The surface this antibody Fv covers runs from a pair of helices across neighbouring loops to the edge of a sheet, mixing greasy side chains with acidic and basic ones. It belongs to an archaeal UPF0033 domain-containing protein. Every structure here is modelled, and every verdict on binding is a prediction drawn from a modelled interface, not a measurement.

The target: MIEERKISRTLDLLGFFCPIPIHETRGAISSLEEGGILEVICDDPETLRDIPLLCKRMGIELLEISENSGEYVFFIRNTSDNRLKGAGEDE

The starting Fv: VH: EVQLVQSGGGLVQPGRSLRLSCTASGFDFSSQAISWVRQAPGKGLEWVGFIGNKKRGYTTEYAASVKGRFTISRDDSKSIAYLQMNSLKTEDTAVYYCTRLDEFRYYWGQGTLVTVSS VL: DVVMTQSPLSLPVTPGEPASISCRSSQSVLNFLGDDLLDWYLQKPGQSPQLLIYLASDLESGVPDRFSGSGSGTDFTLKISRVEAEDVGVYYCMQSLSYFHVTFGPGTKVDIK

Numbering runs sequentially along each chain. Binder residues carry VH or VL, and unprefixed residues are the target's. Each candidate is built on, and compared with, the parent sequence, meaning the best design so far.

## Candidate 1: VL 60

VL E60->Y replaces a CDR-L2 glutamate that has no lasting contact with the target. The variant is predicted to associate about as readily as the parent sequence, which stays. The tyrosine finds no partner either, so the position probably lies outside the interface.

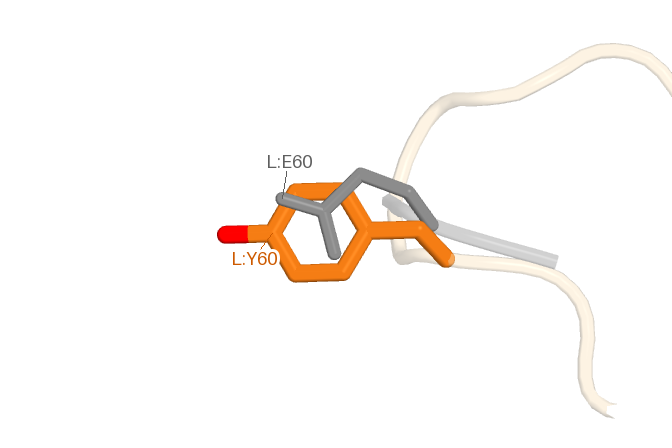
VL E60->Y, with the old side chain gray and the new one orange; target residues would be blue, but none is near enough to draw. In every panel, a dashed line is a polar contact in that particular model; some don't hold up in repeat predictions, and the text doesn't count them.

## Candidate 2: VH 101

VH L101->Q puts a polar amide in place of a CDR-H3 leucine resting against R49. The predicted grip loosens, and the leucine stays. The model cannot place this variant reliably, but the long hydrocarbon stem of R49 may prefer a greasy neighbour.

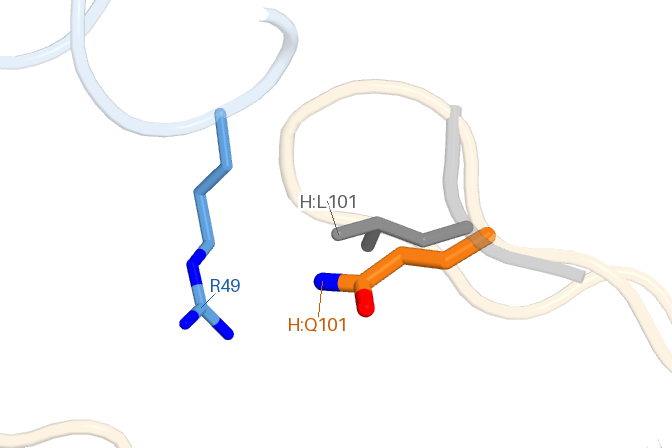
VH L101->Q beside target R49.

## Candidate 3: VL 99

VL Y99->K removes a CDR-L3 ring lying across P45, E46 and R49. The replacement is predicted to harm binding and is dropped. No dependable binding geometry emerges. Lysine could in principle pair with E46, but it probably covers this patch poorly and brings positive charge near R49.

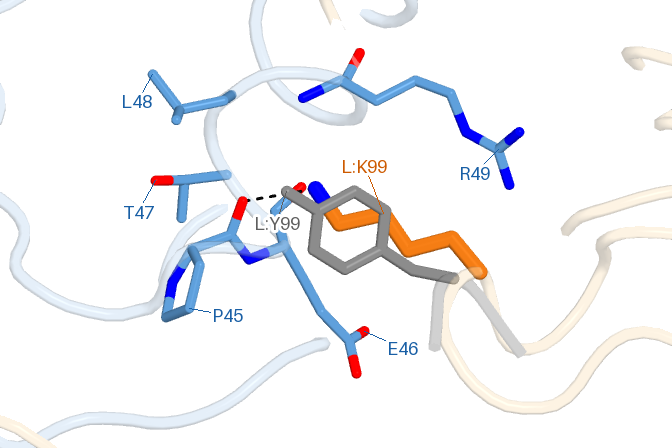
VL Y99->K with target P45, E46 and R49.

## Candidate 4: VH 104, VL 35 and VL 55

VH F104->W enlarges a ring touching P52 and L53, VL D35->G removes a salt bridge to R57, and VL L55->K charges a position next to L53 and K56. Per the model, binding moves downward, so the parent sequence stands. The placement is uncertain and the cause cannot be isolated, though crowding by tryptophan and repulsion between lysines are both plausible.

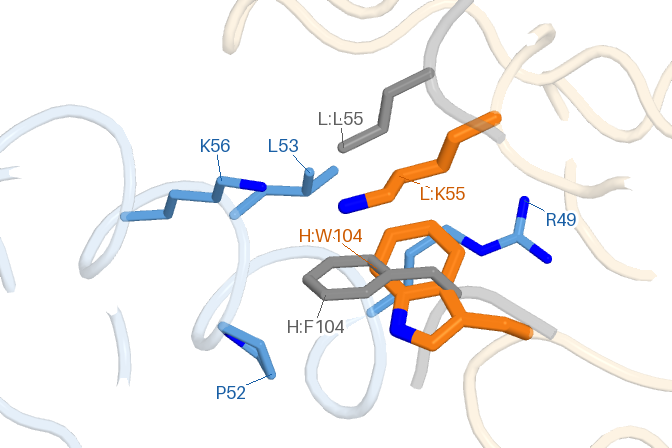
VH F104->W and VL L55->K near target P52, L53 and K56.

## Candidate 5: VH 103 and VL 35

VH E103->D shortens an acid lying against I65, while VL D35->E lengthens the one paired with R57. My guess, from the prediction, is that the pair weakens binding, and neither is kept. There is no trustworthy structure to explain why. Keeping a charge evidently need not preserve a fit.

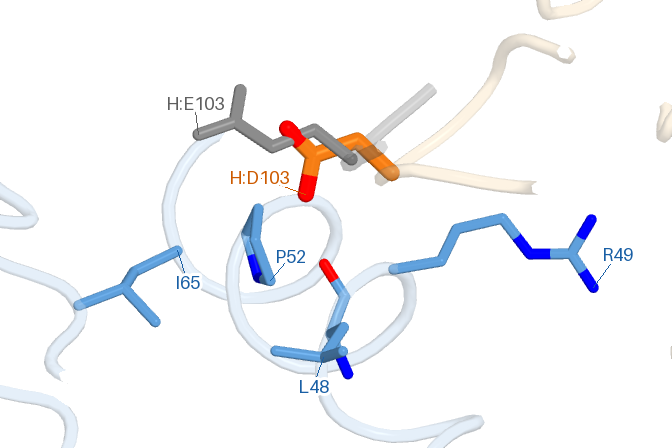
VH E103->D, overlaid on the earlier design's pose, near target P52 and I65.

## Candidate 6: VH 56

VH R56->H replaces a CDR-H2 arginine that leans on F17 and P45 and forms a salt bridge with D44. This variant is predicted to associate less readily, so arginine remains. Its position on the target is unresolved, but the shorter, mostly neutral histidine probably cannot match arginine's reach and charge.

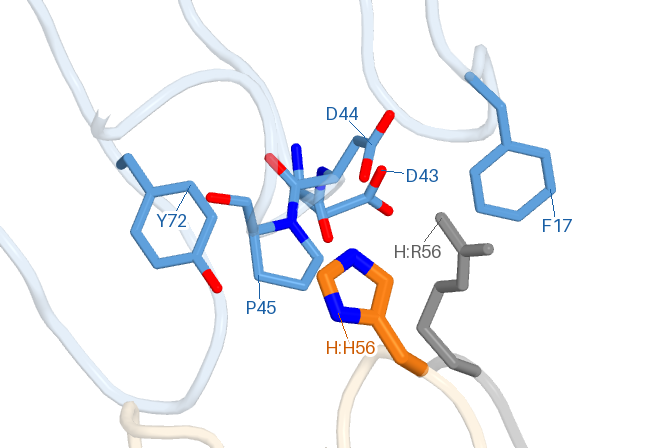
VH R56->H, overlaid on the earlier design's pose, with target F17, D44 and P45.

## Candidate 7: VH 55, VH 103 and VL 35

VH K55->R changes the base paired with D43 and E71, VH E103->M removes the acid against I65, and VL D35->S gives up the salt bridge to R57. The modelled grip tightens, and this becomes the parent sequence.

VH R55 keeps both ionic partners, VH M103 touches P52 as well as I65, and VL S35 meets L53. Methionine seems a better match than glutamate for that nonpolar patch, though the credit cannot be divided among the three.

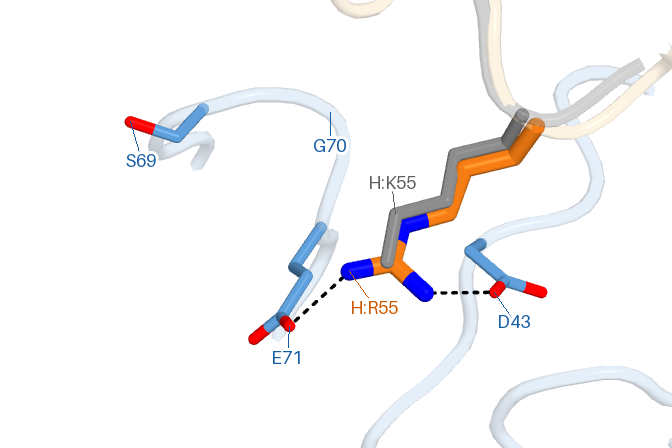
VH K55->R with target D43 and E71.

## Candidate 8: VH 102 and VL 31

VH D102->F replaces an acid sitting close to another acid, E67, and VL N31->H replaces a residue that only grazes L53. Together they are predicted to benefit binding, and both carry forward.

VH F102 settles against L48 and I65, while VL H31 hydrogen-bonds to D50 and rests on L53. Trading charge repulsion for hydrophobic contact is a likely contributor, but the histidine may matter too.

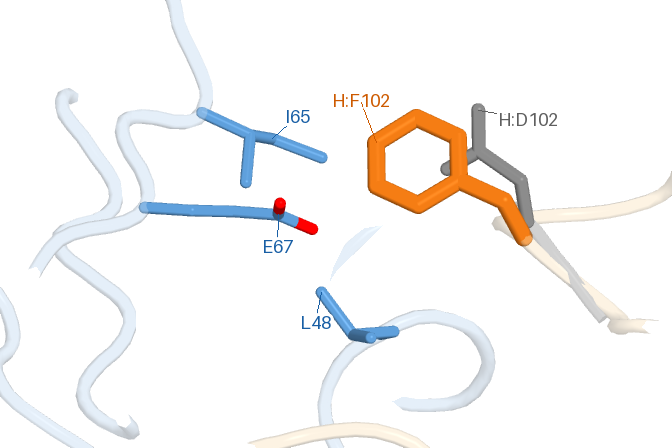
VH D102->F with target L48, I65 and E67.

## Candidate 9: VH 28, VH 31 and VL 34

VH D28->N neutralizes a residue that touches E67 and hydrogen-bonds to the S69 backbone. VH S31->F enlarges one beside G70 and Y72, and VL G34->A adds a methyl at the fringe of R57. Computed binding moves sharply downward, and all three are discarded.

VH N28 loses the S69 bond but gains a backbone bond to E67. VH F31 keeps its neighbours without the backbone bond to Y72, and VL A34 still only brushes R57. Disturbed hydrogen bonding may contribute, but the contacts do not clearly explain so large a fall.

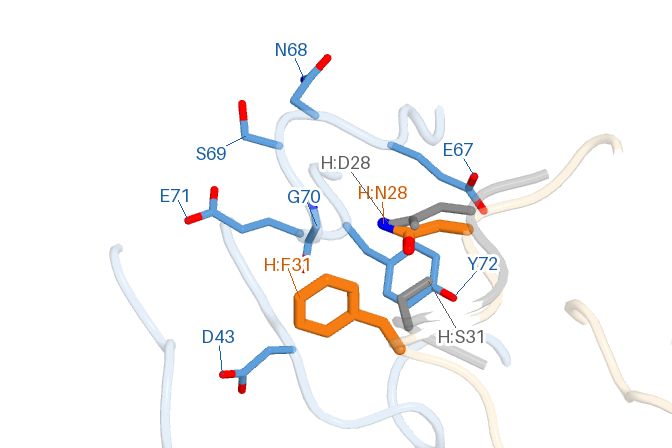
VH S31->F and VH D28->N near target E67, S69, G70 and Y72.

## Candidate 10: VH 31 and VH 33

VH S31->L alters the same serine beside G70 and Y72, and VH A33->I extends an alanine with no consistent target contact. I expect binding to be about unchanged, going by the model, and the parent sequence stays.

VH L31 keeps the backbone bond to Y72 and adds contact with E71, while VH I33 reaches P45. However, VH Q32 switches its hydrogen bond from E67 to Y72 and VL F100 leaves P45, so gains and losses may cancel.

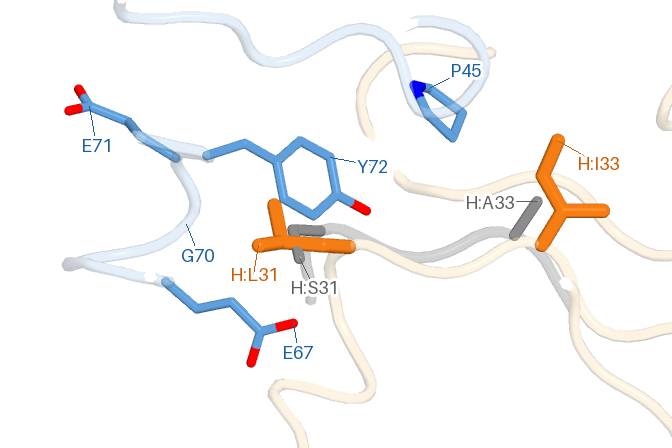
VH S31->L and VH A33->I with target P45, G70, E71 and Y72.

## Candidate 11: VH 53, VH 56 and VL 35

VH N53->Y enlarges a neighbour of P45, VH R56->H again replaces the arginine spanning F17, D44 and P45, and VL S35->T modifies a serine now just skimming L53 and K56. Predicted association is weaker than for the parent sequence, so none is kept.

VH Y53 adds contact with G70 and hydrogen-bonds to Y72, and VL T35 meets L53. VH H56 bonds to the D43 backbone but loses F17 and the D44 salt bridge. Since this histidine also fared worse alone, it is the leading suspect.

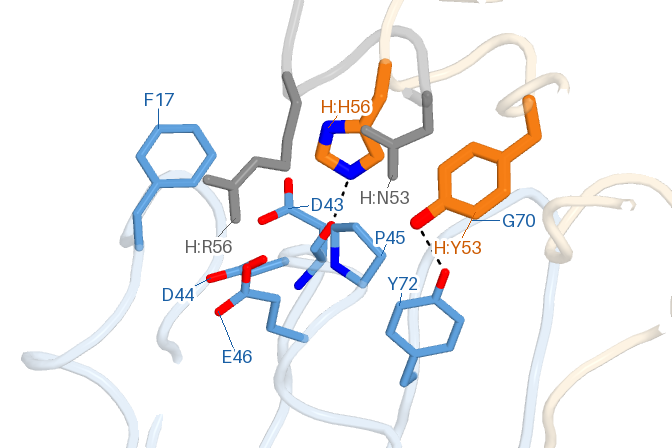
VH N53->Y and VH R56->H near target F17, D43, D44, P45 and Y72.

## Candidate 12: VH 53, VH 102 and VL 33

VH N53->Q lengthens the residue beside P45, and VH F102->W enlarges the ring against L48 and I65. VL L33->D puts an acid where leucine touches I22, L53, L54 and R57. The predicted grip loosens greatly, and the candidate is set aside.

The Fv binds in a different orientation, with VH Q53 bonding to the C18 backbone, VH W102 at D50 and L53, and VL D33 beside G27. Burying an acid among hydrophobic residues is costly and may drive the shift, although the other replacements could contribute.

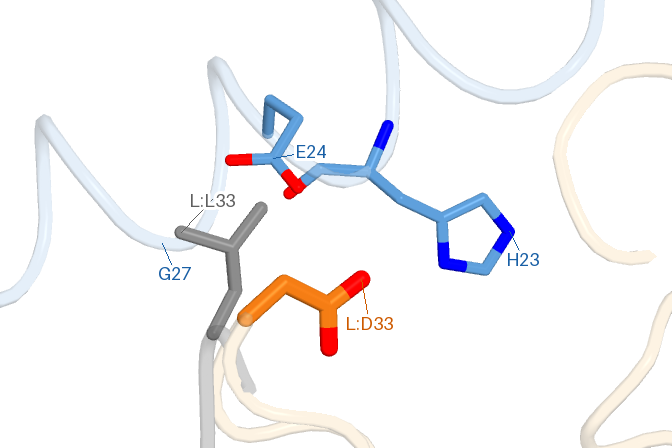
VL L33->D near target H23, E24 and G27, with the old binder overlaid on the new pose.

## Candidate 13: VH 33

VH A33->V adds two methyl groups to the CDR-H1 alanine that falls short of the target. The replacement is predicted to be beneficial and joins the parent sequence.

Valine reaches P45, while VL Y99 gives up its contact there. It probably fills a small gap. Isoleucine also reached P45 without a net gain, but it came with VH S31->L, so the two sizes cannot be compared cleanly.

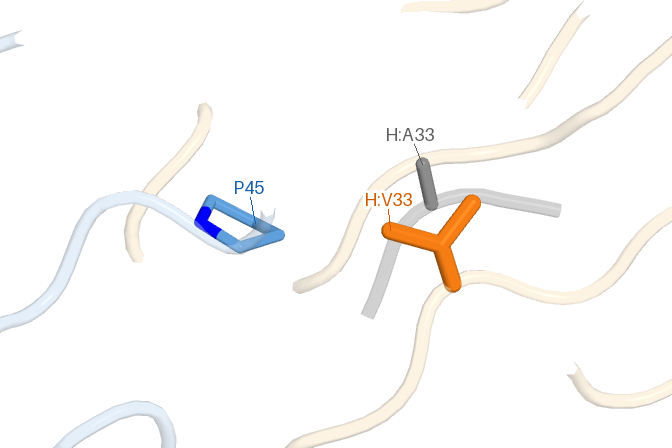
VH A33->V beside target P45.

## Candidate 14: VH 100

VH R100->W replaces a CDR-H3 arginine that forms a salt bridge with E67. Modelled binding moves downward, and arginine stays. Tryptophan makes no persistent contact with the target, and small gains elsewhere apparently fail to repay the lost charge pair.

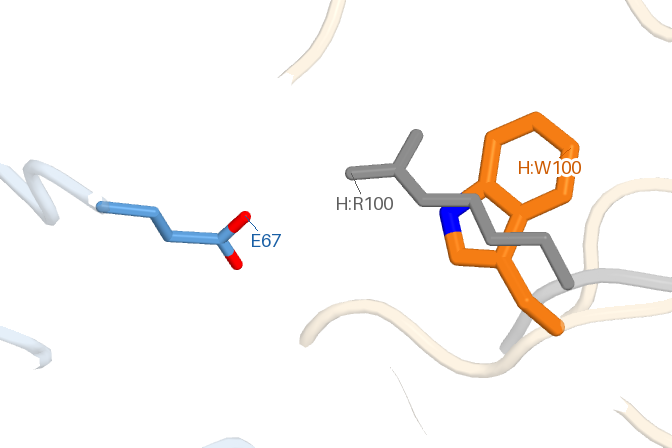
VH R100->W near target E67.

## Candidate 15: VH 102, VH 104 and VL 99

VH F102->L removes the ring against L48, I65 and E67, VH F104->L the ring against R49, P52 and L53, and VL Y99->E the ring against E46 and R49. My reading of the prediction is that binding weakens greatly, so the parent sequence holds.

VH L104 keeps its partners, but VH L102 loses L48 and I65 and scarcely reaches E67. VL E99 gains a salt bridge to R49 while sitting near the acids E46 and D50. Lost hydrophobic contact and repulsion could both be responsible.

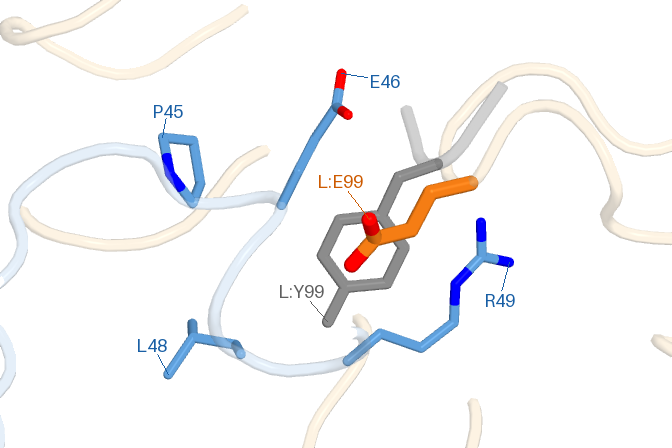
VL Y99->E with target P45, E46 and R49.

## What this target asks for

The best design is candidate 13, predicted to bind far better than the start, with moderate confidence in its interface. It carries VH A33->V, K55->R, D102->F and E103->M, plus VL N31->H and D35->S.

Its sequence: VH: EVQLVQSGGGLVQPGRSLRLSCTASGFDFSSQVISWVRQAPGKGLEWVGFIGNKRRGYTTEYAASVKGRFTISRDDSKSIAYLQMNSLKTEDTAVYYCTRLFMFRYYWGQGTLVTVSS VL: DVVMTQSPLSLPVTPGEPASISCRSSQSVLHFLGSDLLDWYLQKPGQSPQLLIYLASDLESGVPDRFSGSGSGTDFTLKISRVEAEDVGVYYCMQSLSYFHVTFGPGTKVDIK

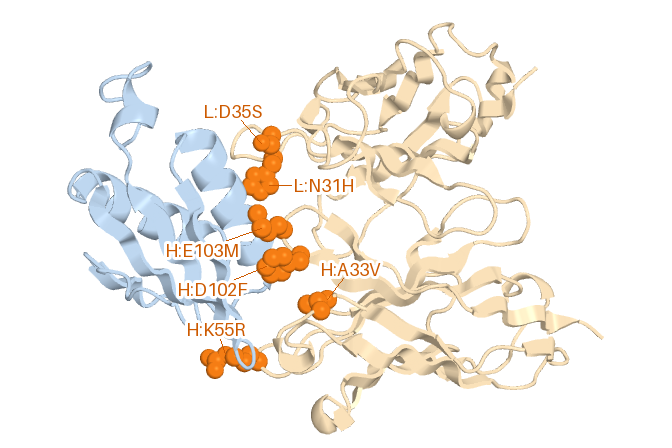
The final complex, with the target pale blue, the binder pale orange and side chains that differ from the start as orange spheres.

The predictions favor hydrophobic cover for the target's nonpolar stretch: VH F102, M103 and F104 over L48, P52, L53 and I65, and VL F32 and L33 over P19, I22 and L54. Around P45, E46 and R49, they favor a compact VH V33, an aromatic VL Y99 and a nonpolar VH L101.

The acidic rim suits long, basic side chains, with VH R55 facing D43 and E71 and VH R100 facing E67. VH R56 is also worth keeping, although the final model shows it against F17 and P45 without the D44 salt bridge. VL H31 supplies a hydrogen bond to D50, and VH D28 and S31 bond to the backbone from N68 to Y72.

The predictions argue against charge at VL 99, histidine at VH 56 and tryptophan at VH 100. Less certainly, since these changes came in groups, they discourage acids at VH 102, VH 103 and VL 33, and resizing the two CDR-H3 phenylalanines.